# A nanobody against a DUF1905 domain-containing protein from Gemmatimonadota

Target sequence: MSVSYGGEFTAKLRRYPGKGGWTFAPVPEEYAPRVTHGWGRTPVHATVDGVTWETSVWRGKNGETLLAIPKHVRRGKGDGDAVRVAIRFTAL

Starting nanobody, numbered sequentially along the chain: QVQLVESGGGLVQAGGSLRLSCAASRRTFSIFAMAWFRQAPGKEREFVAKINGFDGYTTYGDSVKGRFTISRDKGKNTVYLQMDSLKPEDTAVYYCAADVEPDTSSDAKYYDYWGQGTQVTVSS

This is the structural model for those sequences.
Amino acid sequence: MSVSYGGEFTAKLRRYPGKGGWTFAPVPEEYAPRVTHGWGRTPVHATVDGVTWETSVWRGKNGETLLAIPKHVRRGKGDGDAVRVAIRFTAL
Amino acid sequence: QVQLVESGGGLVQAGGSLRLSCAASRRTFSIFAMAWFRQAPGKEREFVAKINGFDGYTTYGDSVKGRFTISRDKGKNTVYLQMDSLKPEDTAVYYCAADVEPDTSSDAKYYDYWGQGTQVTVSS
């Protein structure tokens, strides 16, 4: 039986520019996993505004932990808009 | 600092195949995309293929579509370039590159880290 970590928080979405640029929700350090897997990612179960899916969180060069938010999840929300996020993971 | 090490280059007959590998060193931050570029003597560096770290989405240069396949290793910081149906015009030094910003570009200027290159030579 594995231990589950994570938490629930509100985040402001941030859009990265460029072709195929991504929209991210920053994850507060207190809820962020410490261990990274290949490519510097950590697998998580994410719930954003009631939509749950399996994904990964990523580490930026500045030390931030980032959750990518697909278009179908954010439903028209964009840069600067708030979302309610829950993440869960089993590796510290 | 990310270090990238390419391998798998060599001499091959036209119509043949090669598989290139690129391993990225340890770091504290994520690699958001990895790509292959190539440069033949007297020519500009050319985009070959990229793969996103997030979703595995792949993009190819027009000259290699249908012949080359980029892929990634699960759980390792390694990408591969499977090159099939090779032509003499594929002769070049092939470079691995890593993008550490979430911009997912095919433009070389968005790639922060580069390998030393591996020679691929396709003979008639």
């Amino acid at each position: 039986m594995s231990v589950s970590y994570g938490g629930e928080f509100t985040a402001k979405l941030r859009r990265y520019p460029g072709k195929g640029g991504w929209t991210f929700a920053p994850v507060p350090e207190e809820y962020a996993p410490r261990v990274t897997h290949g490519w510097g990612r950590t697998p998580v179960h994410a719930t954003v505004d009631g939509v749950t899916w399996e994904t990964s969180v990523w580490r930026g060069k500045n030390g931030e932990t980032l959750l990518a938010i697909p278009k179908h999840v954010r439903r028209g929300k964009g840069d600067g808009d708030a979302v309610r996020v829950a993440i869960r993971f089993t590796a510290l | 600092q990310v270090q990238l090490v390419e391998s798998g280059g060599g001499l091959v007959q036209a119509g043949g195949s090669l598989r290139l590998s690129c391993a990225a060193s340890r770091r504290t931050f994520s690699i958001f995309a990895m790509a292959w570029f190539r440069q033949a003597p007297g020519k500009e560096r050319e985009f070959v293929a990229k793969i996103n770290g997030f979703d595995g989405y792949t993009t190819y240069g027009d000259s290699v579509k249908g012949r080359f396949t980029i892929s990634r290793d699960k759980g390792k910081n390694t990408v591969y370039l499977q090159m099939d149906s090779l032509k003499p015009e594929d002769t070049a030094v092939y470079y691995c590159a890593a993008d550490v910003e979430p911009d997912t570009s095919s433009d070389a200027k968005y790639y922060d880290y580069w390998g030393q290159g591996t020679q691929v030579t396709v003979s008639s």

All structures and binding effects here are computed predictions, and none has been measured in an experiment.

## The binder's loops at the target's Trp39 and Trp22

The binder's Tyr57, in CDR2, has no steady contact with the target. If we make Y57S, do we lose affinity? No, we are predicted to gain it, and this candidate becomes the working design. Ser57 makes no steady contact either, so any benefit is presumably indirect.

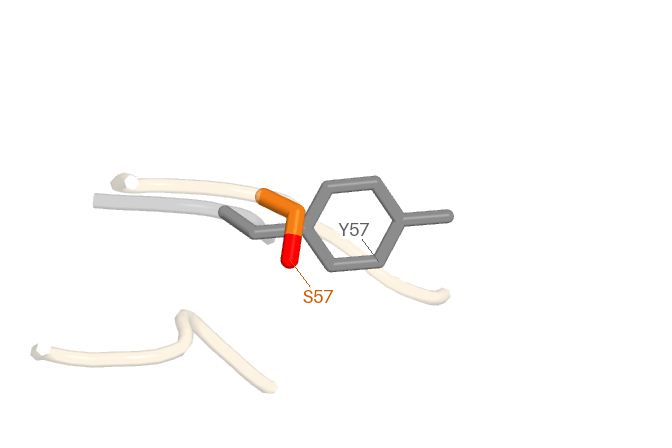
Y57S, with no target residue near enough to draw; close-ups show old side chains in gray, new ones in orange and target residues in blue. Here and below, any dashes link polar atoms that lie close in one sampled model; the discussion ignores those that don't recur across predictions.

The binder's Ser30 hydrogen-bonds to the backbone of target Gly40 and Arg59, while Ile31 rests on target Trp39, and Pro102 on target Tyr16 and Trp22. Where does S30E, I31K and P102R together land relative to the working design? Far below it, with no reliable binding pose predicted. Long, charged side chains may suit these close contacts poorly, though no single substitution can be blamed.

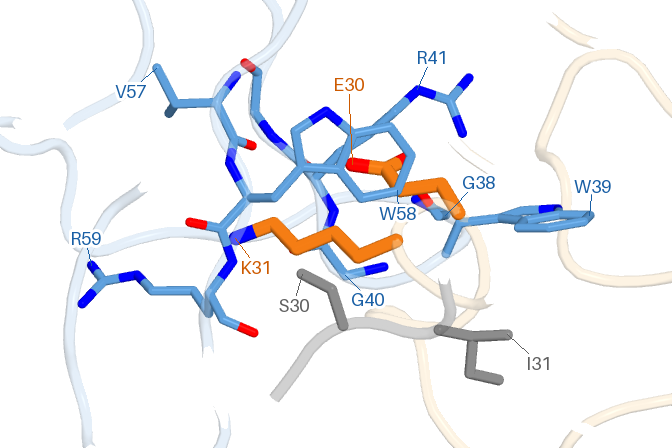
S30E and I31K overlaid on the earlier pose, near target Trp39, Gly40, Trp58 and Arg59.

The binder's Met34 lies against target Trp39. In CDR3, Pro102 packs against target Tyr16 and Trp22, and Asp103 grazes the same stretch. Would you expect M34W, P102I and D103Y to destabilise the complex? Yes, it is predicted to be much less stable, with no dependable pose. Added bulk or the loss of proline's rigidity could be responsible.

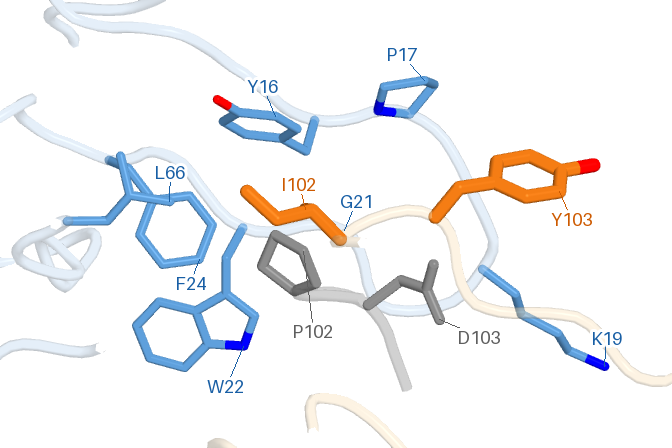
P102I and D103Y near target Tyr16, Trp22 and Phe24.

The binder's Ile31 touches target Trp39 and shares a backbone hydrogen bond with it. What verdict would you give I31Q alone? Very unfavourable: predicted binding drops sharply, and no convincing pose remains. Glutamine offers the same backbone groups, so the likely loss is isoleucine's branched, nonpolar side chain, which suits an indole ring and may hold the loop in shape.

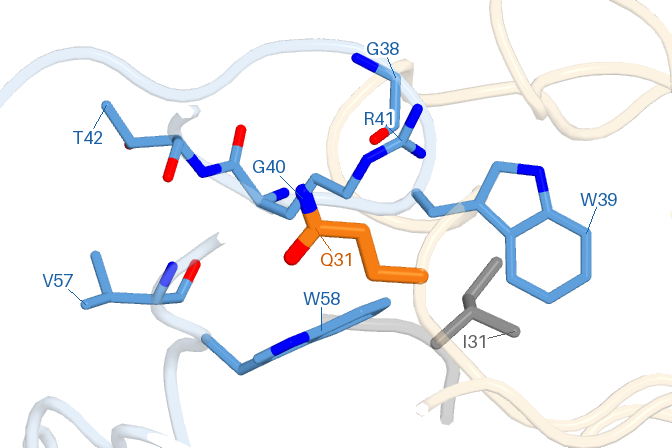
I31Q overlaid on the earlier pose, near target Gly38, Trp39 and Gly40.

The binder's Thr28, in CDR1, only brushes target Arg59. If we make T28G, do we lose affinity? No, predicted affinity rises, and the working design takes on Gly28. The position still only brushes Arg59, but binder Arg26 now lies against target Trp39 and Gly40, and binder Thr104 hydrogen-bonds to the backbone of target Gly20. Glycine's flexibility may let CDR1 settle closer.

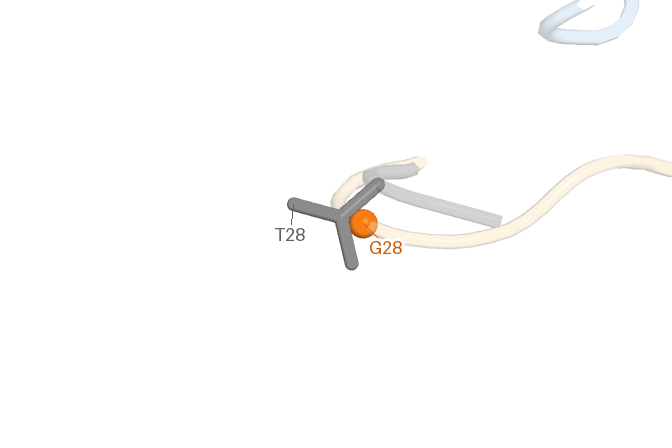
T28G, with no target residue near enough to draw.

## CDR2 and its neighbours around the target's Trp58

The binder's Gly53 makes glancing contact with target Trp39 and Trp58. Where does the G53D candidate land? Below the working design in predicted binding. Asp53 forms a salt bridge with target Arg41 and a hydrogen bond to Trp58, yet binder Val79 loses its contact with Trp39. Stripping water from a charge beside aromatic rings may cost more than the new bonds repay.

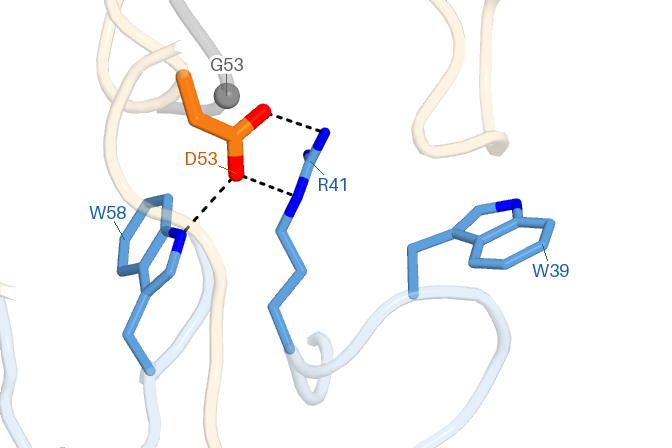
G53D with target Trp39, Arg41 and Trp58.

The binder's Ser30 bonds to the target backbone, Phe32 leans on target Trp58, and Asp103 skims the target around Gly20. Would you expect S30F, F32I and D103N to destabilise the complex? Yes, severely, according to the prediction, which yields no trustworthy pose. Phe30 lacks serine's hydroxyl and Ile32 lacks an aromatic ring; either could matter.

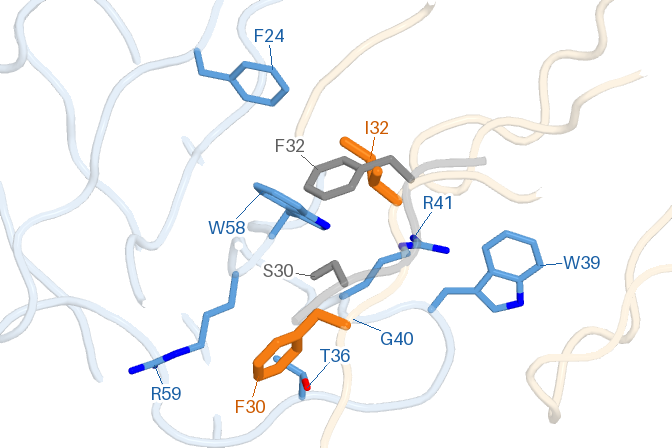
S30F and F32I near target Trp39, Gly40, Trp58 and Arg59.

The binder's Asn52, in CDR2, lightly touches target Trp22 and Trp39. What verdict would you give N52S? Strongly unfavourable here: modelled binding falls steeply, and no pose is reliable. Such faint contacts do not explain so large an effect.

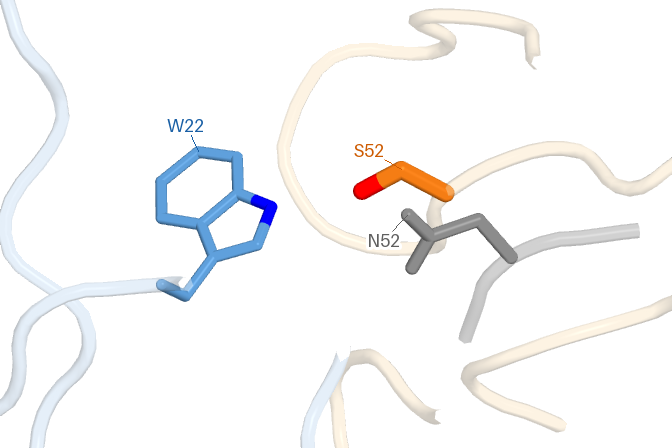
N52S beside target Trp22.

The binder's Ser30 bonds to target Gly40 and Arg59, Gly53 sits near target Trp39 and Trp58, and Val100 meets target Lys61. If we make S30N, G53D and V100A, do we lose affinity? Yes, predicted affinity falls a long way, leaving no clear pose. G53D alone does less harm, suggesting that the larger residue at 30, the smaller one at 100, or both add to the cost.

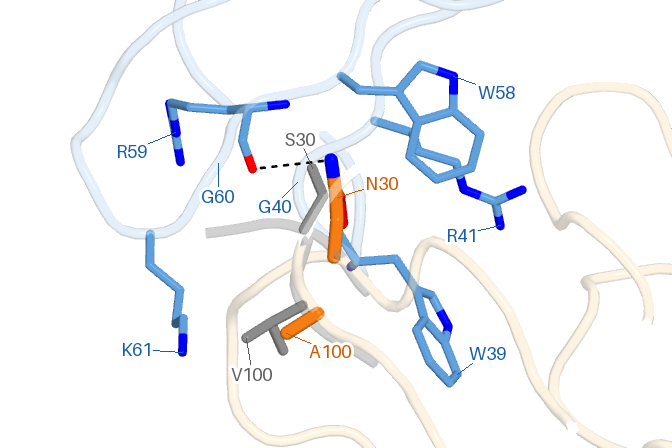
S30N and V100A near target Gly40, Arg59 and Lys61.

The binder's Phe29 packs against target Lys61, while Gly56 and Ser57 have no lasting target contacts. Where does F29V, G56D and S57Y together land? Below the working design, by prediction. Val29 only grazes Lys61, positions 56 and 57 stay out of contact, and binder Pro102 loses its backbone bond to target Trp22. S57Y also undoes an earlier gain, so valine need not be the cause.

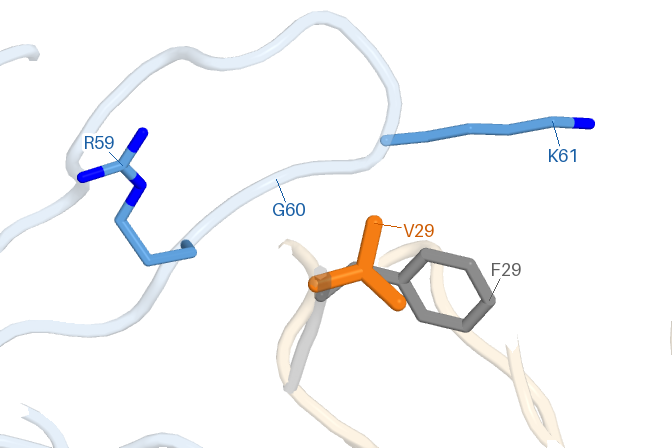
F29V near target Arg59, Gly60 and Lys61.

The binder's Gly53 is still just within reach of target Trp39 and Trp58. Would you expect G53Y to destabilise the complex? Yes, the predicted loss is large, and no credible pose emerges. A broad, rigid ring may not fit beside the two tryptophans.

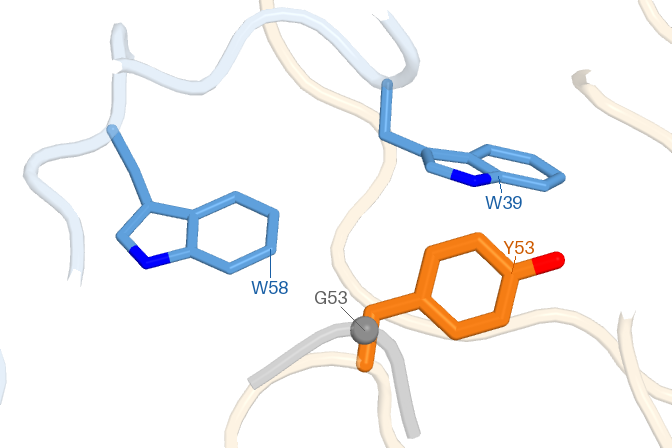
G53Y with target Trp39 and Trp58.

The binder's Ser30 bonds to the target backbone, Met34 touches target Trp39, and Phe54 covers target Trp22, Trp58 and Ala68. What verdict would you give S30V, M34W and F54T? Very unfavourable: computed binding drops heavily, without a settled pose. The candidate removes a hydroxyl, enlarges one side chain and gives up an aromatic contact, and these effects cannot be separated.

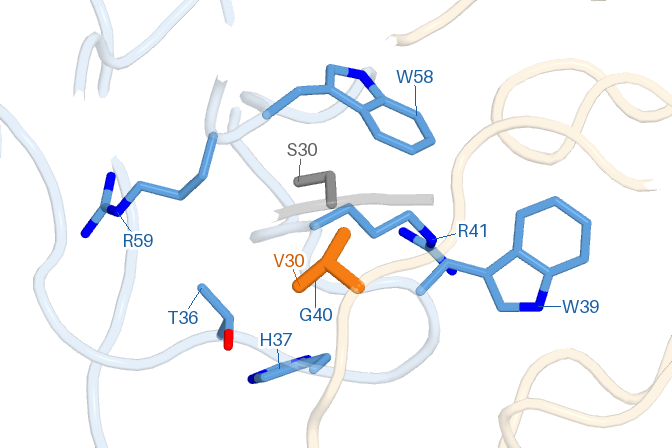
S30V overlaid on the earlier pose, near target Gly40, Trp58 and Arg59.

## CDR1 and CDR3 around the target's Lys61

The binder's Phe29 rests on target Lys61, Gly53 brushes target Trp39 and Trp58, and Asp99 in CDR3 has no steady target contact. If we make F29V, G53M and D99L, do we lose affinity? No, we are predicted to gain it, and all three enter the working design.

Met53 packs against both tryptophans, and its backbone hydrogen-bonds to target Arg41. A flexible, nonpolar chain plausibly fits where aspartate's charge and tyrosine's ring do not. Val29 keeps the Lys61 contact, Leu99 stays out of contact, and binder Asp112 gains a salt bridge to Lys61. The credit belongs to the combination.

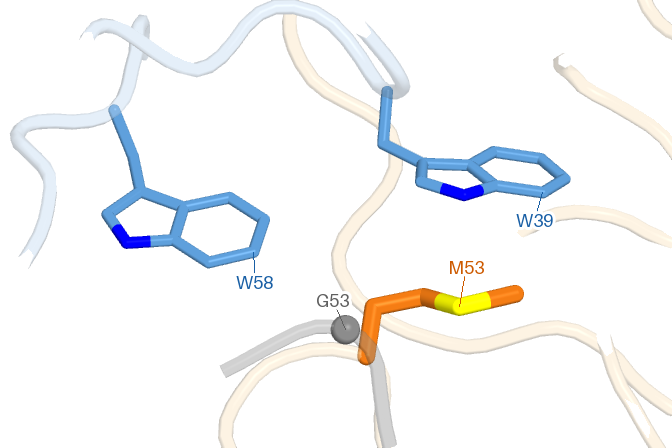
G53M with target Trp39 and Trp58.

The binder's Val29 touches target Lys61, Ser30 keeps its bonds to target Gly40 and Arg59, and Thr104 grazes target Gly20. Where does V29I, S30K and T104D together land? Far below the working design, with no reliable pose predicted. Lys30 is a natural suspect, since every candidate replacing Ser30 fares this way, though each carries other substitutions too.

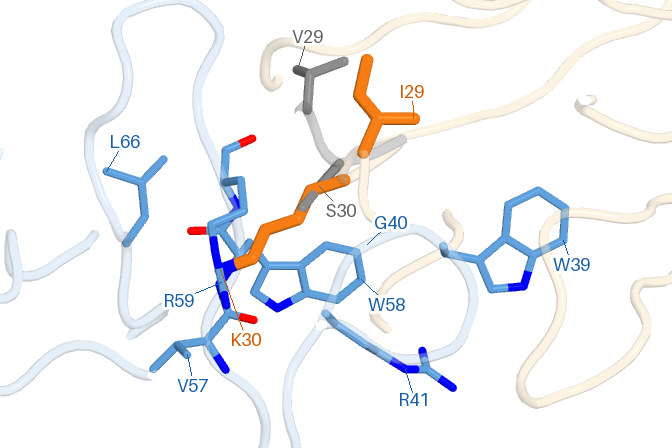
S30K and V29I overlaid on the earlier pose, near target Trp39, Trp58 and Arg59.

The binder's Gly28 brushes target Arg59 and Gly60, Val29 meets target Lys61, and Asn52 just reaches target Trp22. Would you expect G28S, V29R and N52S to destabilise the complex? Yes, it is predicted to be less stable. Neither serine holds a steady contact, and binder Arg26 loses a hydrogen bond to target Thr36. Arg29 still packs against Lys61, but pairing like charges may be costly, as may giving up Gly28.

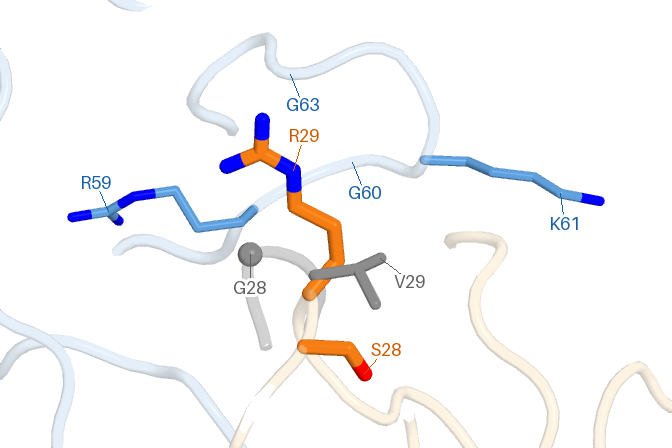
V29R and G28S near target Arg59, Gly60 and Lys61.

The binder's Val29 lies against target Lys61, Asn52 grazes target Trp22, and Glu101 touches target Tyr16 while forming a salt bridge with Lys61. What verdict would you give V29F, N52S and E101D? Favourable: predicted binding goes up, and this becomes the working design.

The restored Phe29 packs against Lys61. Asp101 keeps the salt bridge and adds a hydrogen bond to Tyr16, perhaps because its shorter chain positions the carboxylate for both. Ser52 has no steady contact. Since N52S alone is so damaging earlier, its effect seems to depend on the surrounding sequence.

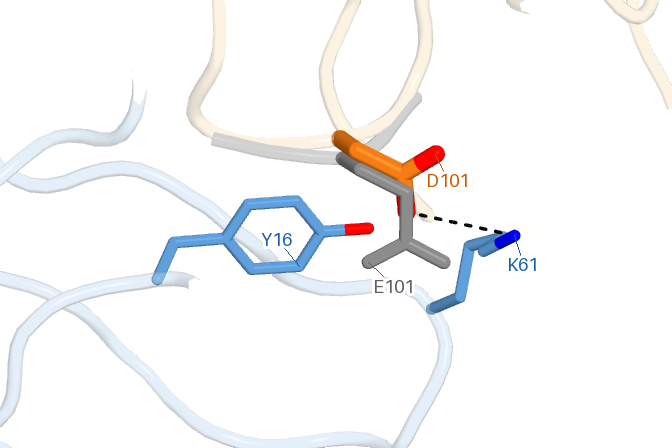
E101D with target Tyr16 and Lys61.

## The whole interface

This last working design is the best overall. It carries T28G, N52S, G53M, Y57S, D99L and E101D, and is predicted to bind far better than the starting nanobody, although confidence in its modelled interface is only moderate.

Final sequence: QVQLVESGGGLVQAGGSLRLSCAASRRGFSIFAMAWFRQAPGKEREFVAKISMFDGSTTYGDSVKGRFTISRDKGKNTVYLQMDSLKPEDTAVYYCAALVDPDTSSDAKYYDYWGQGTQVTVSS

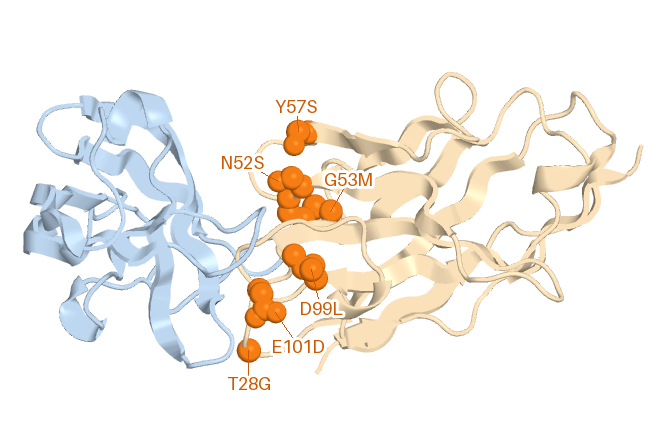
The final complex, with the target in pale blue, the binder in pale orange and side chains that differ from the start as orange spheres.

The predictions favor nonpolar cover for the target's tryptophans. Binder Ile31, Met34, Met53 and Val79 surround target Trp39, while binder Phe32 and Phe54 lie against target Trp22 and Trp58. They also favor keeping the small, hydrogen-bonding Ser30 against the backbone of target Gly40 and Arg59, with a flexible Gly28 nearby.

At target Lys61, the favored designs combine nonpolar packing from binder positions 29 and 100 with acidic partners at 101 and 112. Binder Pro102 fits against target Tyr16 and Trp22, and Asp103 bonds to the backbone of target Gly20 and Gly21.

The predictions disfavor a polar replacement for the binder's Ile31, aspartate or tyrosine at 53, and a return to Tyr57. Larger residues at 30, tryptophan at 34 and replacements for Pro102 also look risky, though they appear only in combinations.